The target is the Rho-GAP domain of Rho GTPase-activating protein gacM from Dictyostelium discoideum.

Target sequence: QPINPNTEFGSSILNKFSKYLLNKGFNTEGIFKPHPELDNEIQNVKKNLIKDLSIGDMEQASLSTLTQNPLVIGEIMKQYLALLPEPLFSYQLYDSFLLTHSILSPTDRIWAYRFLLLYLPVGFRGAIKSVLGLLSRVHQCSESSKMNSESLAKIFSPVFLRPAEDMYYMKSDQSTLEEIVKLWIEEFDMIS

Starting binder: MTLKELMEKHPDLPENKELKEAHNRVIASYKAAYRYYEEISSPAEEPSEEDLRELQRLADEAIDAFAEWGRLLREAVRKAQ

Computed backbone of the complex, before any changes:
Amino acid sequence: QPINPNTEFGSSILNKFSKYLLNKGFNTEGIFKPHPELDNEIQNVKKNLIKDLSIGDMEQASLSTLTQNPLVIGEIMKQYLALLPEPLFSYQLYDSFLLTHSILSPTDRIWAYRFLLLYLPVGFRGAIKSVLGLLSRVHQCSESSKMNSESLAKIFSPVFLRPAEDMYYMKSDQSTLEEIVKLWIEEFDMIS
Amino acid sequence: MTLKELMEKHPDLPENKELKEAHNRVIASYKAAYRYYEEISSPAEEPSEEDLRELQRLADEAIDAFAEWGRLLREAVRKAQ
Repeated sequence: QPINPNTEFGSSILNKFSKYLLNKGFNTEGIFKPHPELDNEIQNVKKNLIKDLSIGDMEQASLSTLTQNPLVIGEIMKQYLALLPEPLFSYQLYDSFLLTHSILSPTDRIWAYRFLLLYLPVGFRGAIKSVLGLLSRVHQCSESSKMNSESLAKIFSPVFLRPAEDMYYMKSDQSTLEEIVKLWIEEFDMIS
Repeated sequence: MTLKELMEKHPDLPENKELKEAHNRVIASYKAAYRYYEEISSPAEEPSEEDLRELQRLADEAIDAFAEWGRLLREAVRKAQ
């Protein structure tokens, strides 16, 4: 898909999750951790959200009418991201992210990541900005949220970066993928 | 073994002339594509089809430079072992 600097990712369910949690949830203790005591509420909110989306008025839909508990929205966001058919850094660029991680100069590495973000299709860029904008804020408030960049990277690395089954990829381990995502969370203001 | 670990075990690899030149080409091409993107970005005016084609050309050249750097790095590591 061609790069177009003036195309913006329009309203989407990710934008709604991110806006909700940026207003309420980014500083909530345990955001994104498992909360099995909330499973029934999570399922009820999911059902009602799907119903609202099938009616087709995304602009009128409000997450706050479905729940006042940001931990519920955090879990639903995680589940939505886990179901995406492709990681947010794309399969095409998997090796590029790994090679960029090997760049020793931090300044050169940031420039390379800026370019990779620009190269991604507009839908991917929009989703990345929505999710990482939120994760960066959660990390910055880690004294309240109890969620630092390392913890967030462990949870979210497969959302951003994973190999596809049918492609040849550079060898890597899970800790390297987590380091890349951790850096993106910590440095997102510089990269974006 | 990850690429980062291999580069740490071979600290003279970044100073290899061919690799250093390839790395510099990657960084220069990424910067060129990003600067062009900034030049054609305008809230008041859509970029032309020609602007978008040129941006795509620069981006594709940057990805090609990146692929070549990766090839050279893997070959240099193979030779050092």

All structures and changes in binding described here come from prediction, not measurement.

## Mutant 1: K31W

K31W, in the binder's second helix, gives a predicted loss in binding. The lysine rests against target W111, whereas the mutant cannot be placed on the target with confidence. Two tryptophans can stack well, but a rigid indole may be too bulky for this spot. The starting design remains the parent.

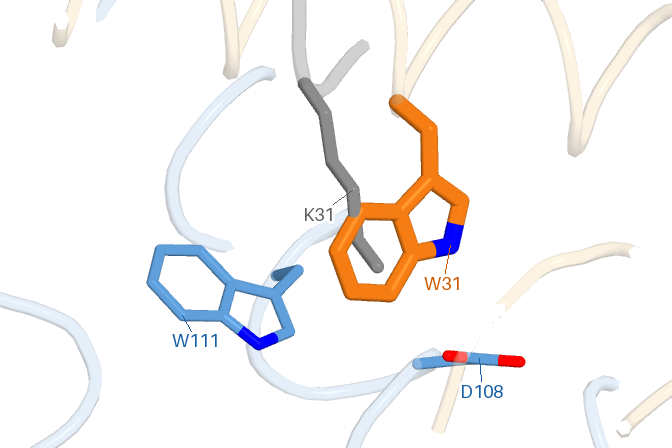
K31W beside target D108 and W111, with the old side chain gray, the new one orange and target residues blue. Throughout, dashed lines are the polar contacts of just the one model drawn; only those that persist from model to model count as bonds in the text.

## Mutant 2: Q56L

In the third helix, Q56L brings a predicted loss and is dropped. The parent's glutamine forms a hydrogen bond to the backbone of target I3, in a loop. Leucine is similar in size but its side chain cannot make that bond, which may be why no reliable complex emerges.

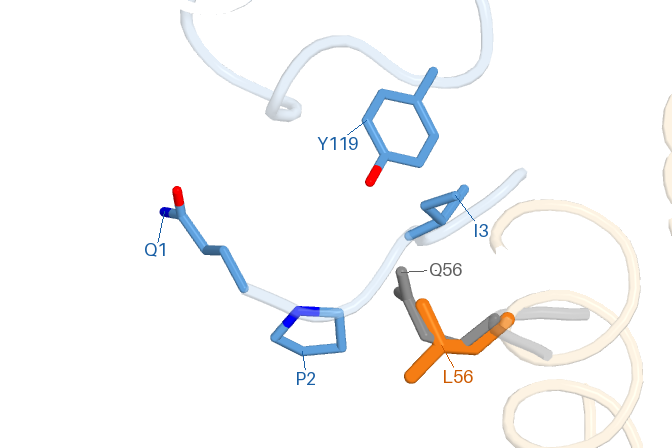
Q56L with target Q1, P2, I3 and Y119.

## Mutant 3: L3S

L3S, in the first helix, leaves predicted binding about the same. The leucine touches target L99, S102 and M170, while the serine lies against S102 and L104. A large hydrophobic side chain therefore seems dispensable here, even though it has several neighbors. The parent keeps its leucine.

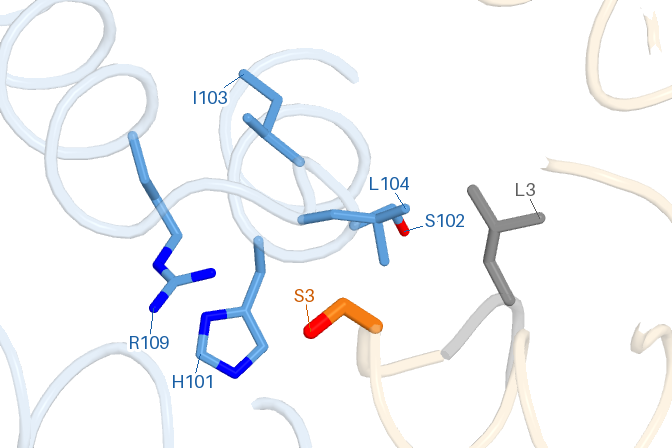
L3S near target S102, I103 and L104, with the old binder laid onto the new pose.

## Mutant 4: Y30R

Y30R, in the second helix, leads to a predicted loss and is set aside. The tyrosine sits against A112 and F115 on a target helix, and with arginine the binding mode becomes uncertain. This nonpolar patch probably suits an aromatic ring better than a flexible, charged chain.

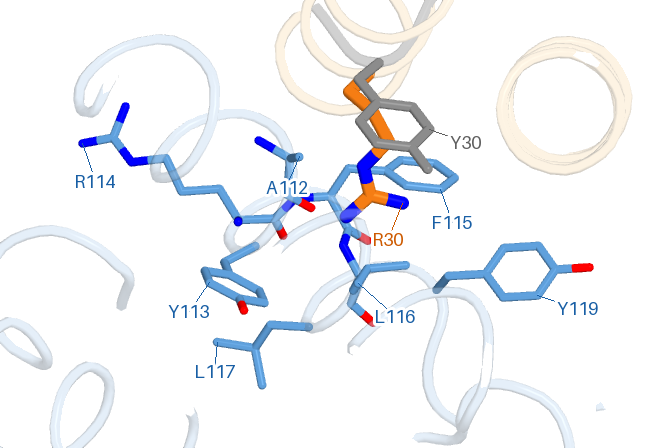
Y30R near target A112, F115 and L116, with the mutant laid onto the parent's pose.

## Mutant 5: K31I

With K31I, there is essentially no predicted change. Isoleucine meets target W111 just as lysine does, suggesting that an aliphatic surface is enough for this contact. Elsewhere, binder E46 reaches target N6, and binder L3 leaves target S102. The edit is not carried forward.

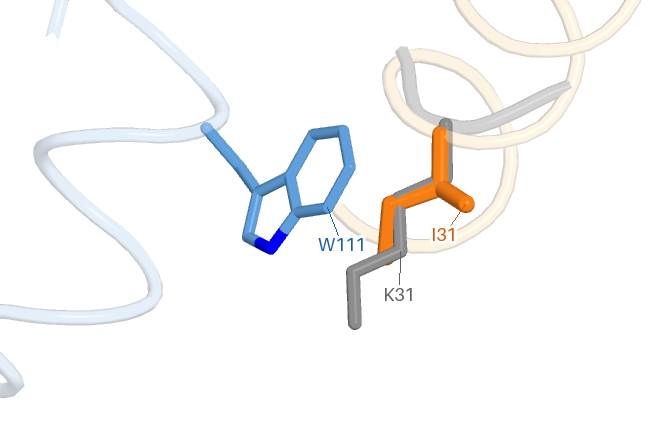
K31I next to target W111.

## Mutant 6: A59Y

A59Y, in the third helix, produces a predicted loss. The alanine's methyl group nestles against target F115 and Y119, and the tyrosine mutant has no dependable placement. The helix likely approaches these rings too closely to admit another, so the parent retains alanine.

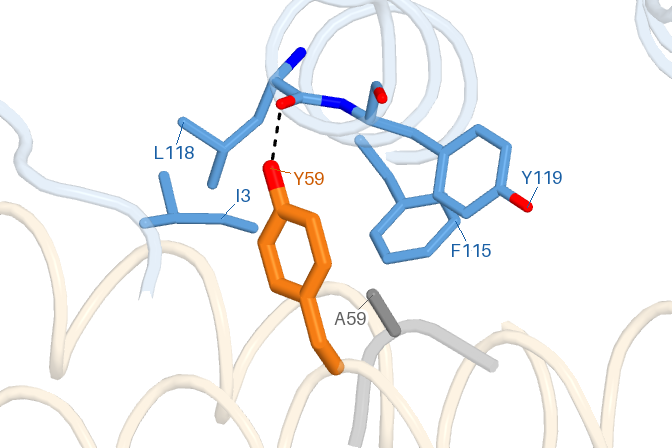
A59Y among target I3, F115, L118 and Y119.

## Mutant 7: I27V

I27V, in the second helix, gives a predicted gain. Isoleucine presses against target D108, which valine, one carbon smaller, only grazes. Binder R74 also picks up target M170, while binder L3 loses target S102. Less hydrocarbon beside a charged carboxylate may let the helices settle more comfortably. This mutant becomes the parent.

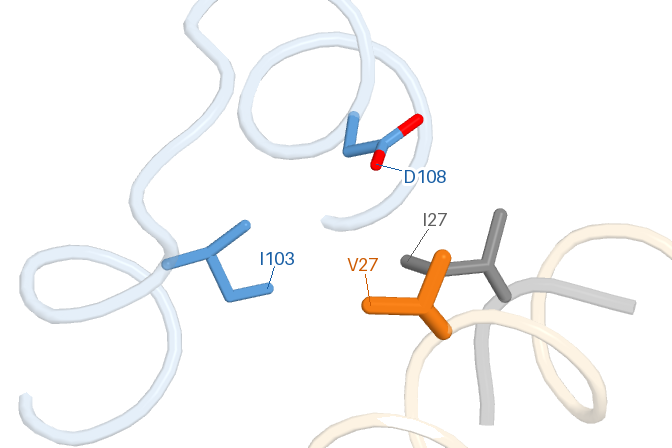
I27V beside target I103 and D108.

## Mutant 8: A59V

A59V causes a large predicted loss and is discarded. Where alanine fits against target F115 and Y119, valine leaves the complex without a trustworthy arrangement. Together with the tyrosine result, this points to a tight limit on size: even two extra methyl groups appear to be too much.

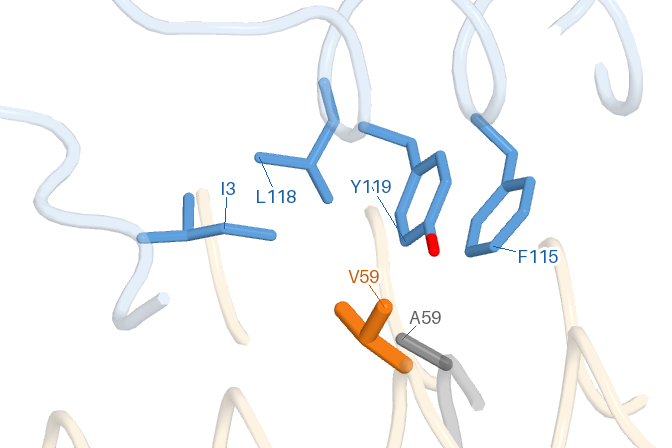
A59V with target I3, F115, L118 and Y119.

## Mutant 9: S41T

For S41T, in the second helix, the result is a predicted gain. Neither serine nor threonine holds a steady contact with the target. Two pairings seen in the starting design return: a salt bridge from binder K4 to target E179, and binder E5 near the like-charged target D173. These distant shifts do not clearly explain the outcome. The parent now carries I27V and S41T.

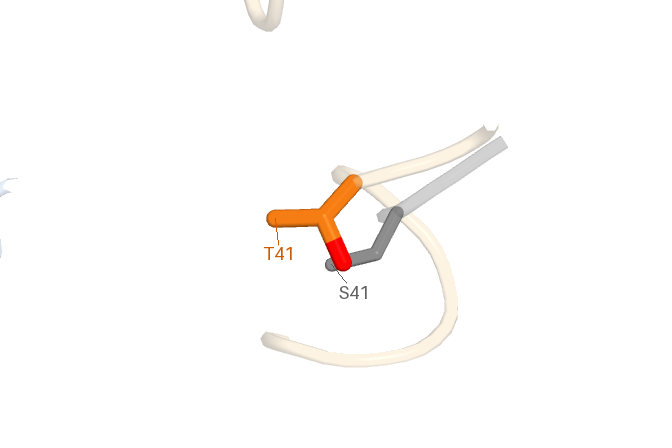
S41T, with no target residue close enough to be drawn.

## Mutant 10: K31R

K31R results in a large predicted loss. In the current parent, the lysine forms a salt bridge with target D108. Arginine keeps that bridge and adds contact with target W111, but binder Y34 loses target L118.

The contacts hardly account for so large an effect. Since tryptophan also fares poorly and isoleucine is tolerated, side chains bulkier than lysine may disturb the neighboring packing. Lysine stays.

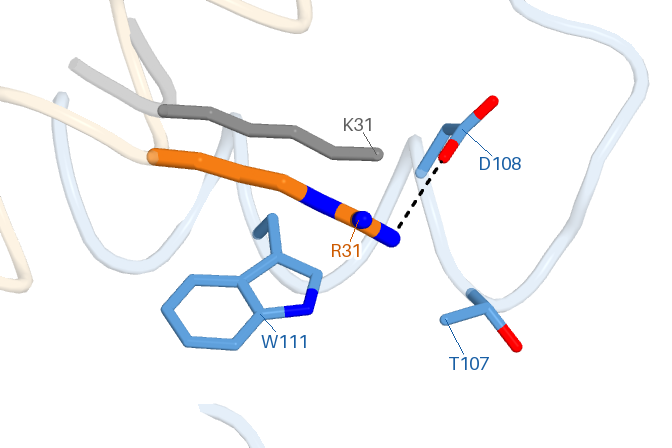
K31R near target T107, D108 and W111.

## Mutant 11: R74M

Late in the third helix, R74M brings a large predicted loss. Arginine makes a salt bridge with target D95 and leans on M170, while methionine finds no lasting partner. Binder L3 regains target S102, but that apparently cannot make up for the missing charge pair and packing. The parent is unchanged.

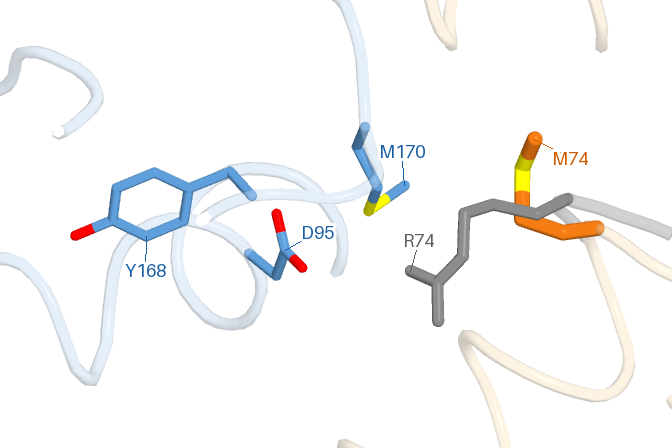
R74M with target D95, Y168 and M170.

## Mutant 12: D60W

D60W, in the third helix, shows a large predicted loss and is not kept. The aspartate accepts a hydrogen bond from target Y119, and the mutant's position on the target is unresolved. Tryptophan removes the acceptor and adds considerable bulk, and either change could be responsible.

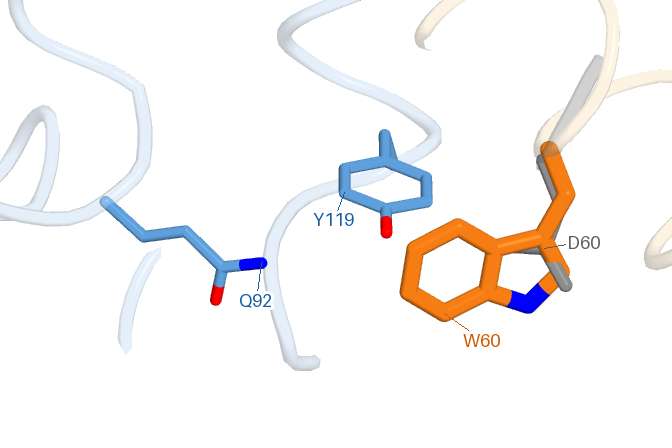
D60W beside target Q92 and Y119.

## Mutant 13: H23N

H23N, in the second helix, comes with a large predicted loss. Histidine lies against I103 in a target loop, which asparagine scarcely reaches. Binder Y30 also loses target W111 and its hydrogen bond to the backbone of target D108, and binder Y34 loses target L118.

New contacts do appear, from binder K31 and R35 to target W111 and from binder L3 to target S102. Even so, the histidine ring seems to help seat the helix and its tyrosines, and it is retained.

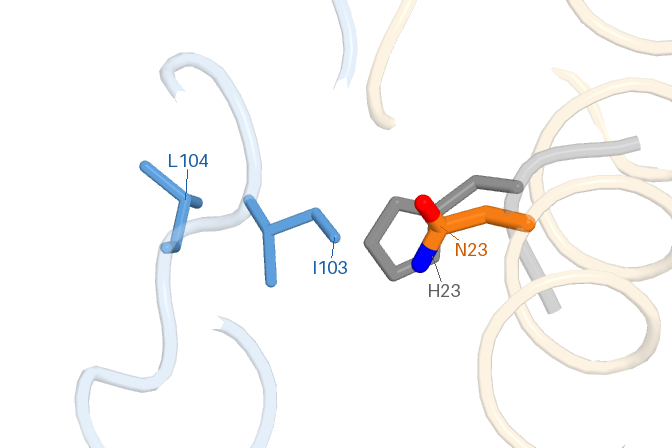
H23N next to target I103 and L104.

## Mutant 14: Y37E

Farther along the second helix, Y37E yields a large predicted loss. The tyrosine covers target L118, whereas the glutamate mutant has no convincing docked structure. A carboxylate is probably a poor substitute for a ring beside leucine, where it would shed water without finding a complementary charge. The edit is dropped.

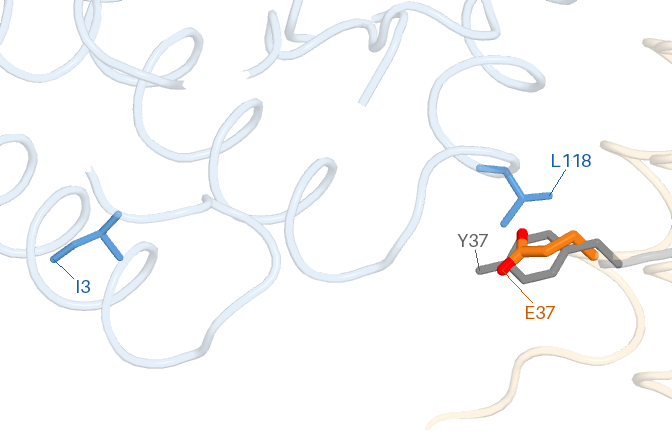
Y37E with target I3 and L118.

## Mutant 15: A62V

A62V, in the third helix, gives a large predicted loss, although both side chains touch target F115. The differences lie elsewhere. Binder T2, L3 and K4 lose target S172, M170 and E179, respectively, while binder L3, E46 and L55 gain target S102, N6 and P5. This spread suggests that the whole binder shifts to accommodate the branched side chain. Alanine remains in the parent.

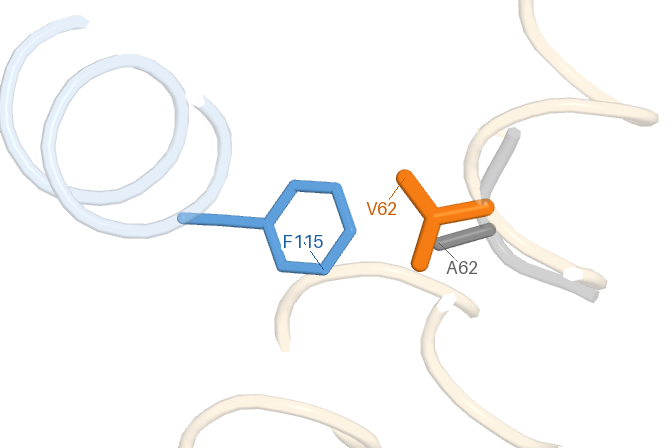
A62V beside target F115.

## Mutant 16: Y30R

Y30R, now made in the parent carrying I27V and S41T, produces a large predicted loss and is again rejected. Here the tyrosine contacts target W111, A112 and F115 and hydrogen-bonds to the backbone of D108. Arginine once more leaves the placement in doubt. Both results suggest that the site favors a ring for packing, with the hydroxyl offering an extra anchor in this parent.

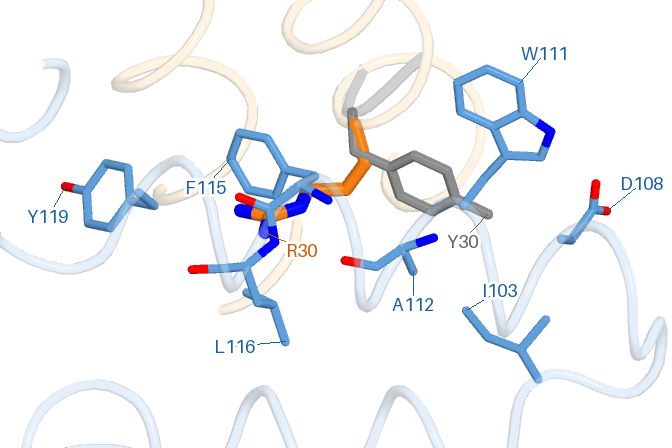
Y30R near target D108, W111, A112 and F115, with the mutant laid onto the parent's pose.

## Mutant 17: Y34D

With Y34D, in the second helix, the predicted loss is large. The tyrosine spans target W111, R114 and L118, and the mutant gives no reliable complex. Aspartate could in principle pair with target R114, but it is likely too short and polar to replace that broad surface. The parent keeps tyrosine.

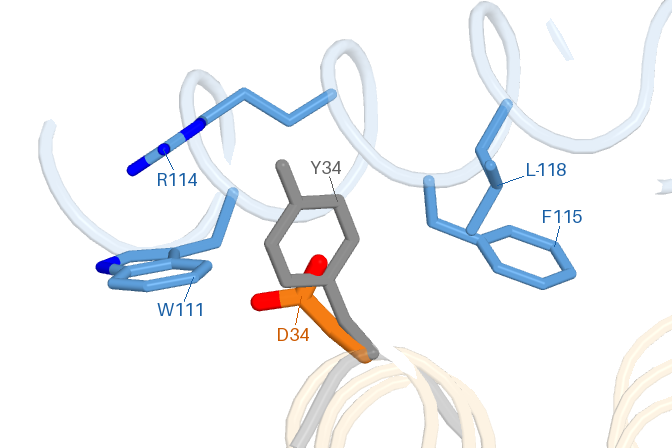
Y34D near target W111, R114, F115 and L118, with the mutant laid onto the parent's pose.

## Mutant 18: L73H

L73H, in the third helix, brings a large predicted gain. Leucine only brushes target L99, whereas histidine fits against L99 and S102 and hydrogen-bonds to the serine. A ring with polar nitrogens plausibly suits this boundary between nonpolar and polar surface.

The binder's N-terminal end rearranges too. Its T2, L3 and K4 give up target S172, M170 and E179, respectively. Binder T2 now touches target S102, while binder L3 bonds to that serine through its backbone and rests on target L104. These shifts may contribute, and the edit is kept.

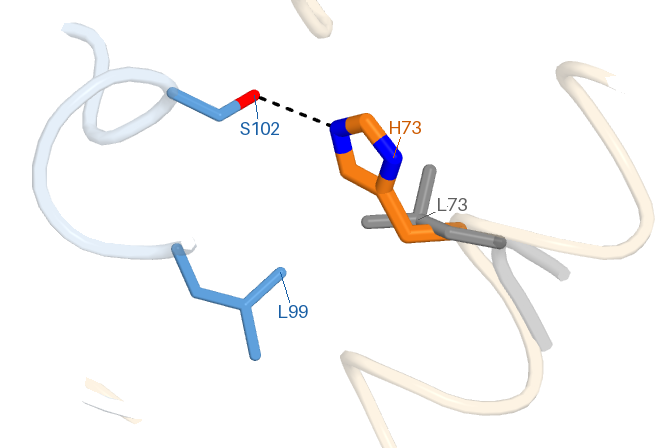
L73H with target L99 and S102.

## What the predictions favor

The best design combines I27V, S41T and L73H, for a large predicted gain over the start.

Final binder: MTLKELMEKHPDLPENKELKEAHNRVVASYKAAYRYYEEITSPAEEPSEEDLRELQRLADEAIDAFAEWGRLHREAVRKAQ

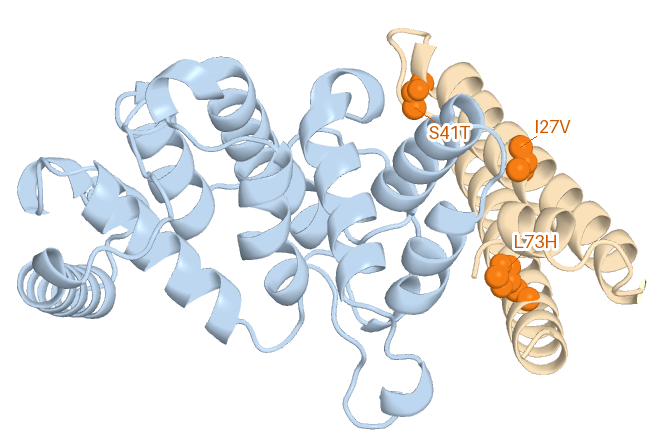
The final complex, with the target pale blue, the binder pale orange and side chains that differ from the start as orange spheres.

The binder's second and third helices carry most of the modelled interface, centered on the target helix bearing W111, F115, L118 and Y119. Against it, the predictions favor aromatic side chains at binder positions 30, 34 and 37, and small alanines at 59 and 62. Binder I63, F66 and W69 extend the nonpolar surface toward target L99, though no mutant tests them.

Around this core, they favor matched polar partners: binder Q56 for the backbone of target I3, D60 for target Y119, H73 for target S102 and R74 for target D95. Histidine is preferred at binder position 23, valine at 27 and, for unclear reasons, threonine at 41. In the starting design, position 3 tolerates serine and position 31 isoleucine.

The predictions argue against replacing the interface tyrosines with charged residues, swapping the polar partners for hydrophobic ones, or adding bulk at binder positions 31, 59 and 62.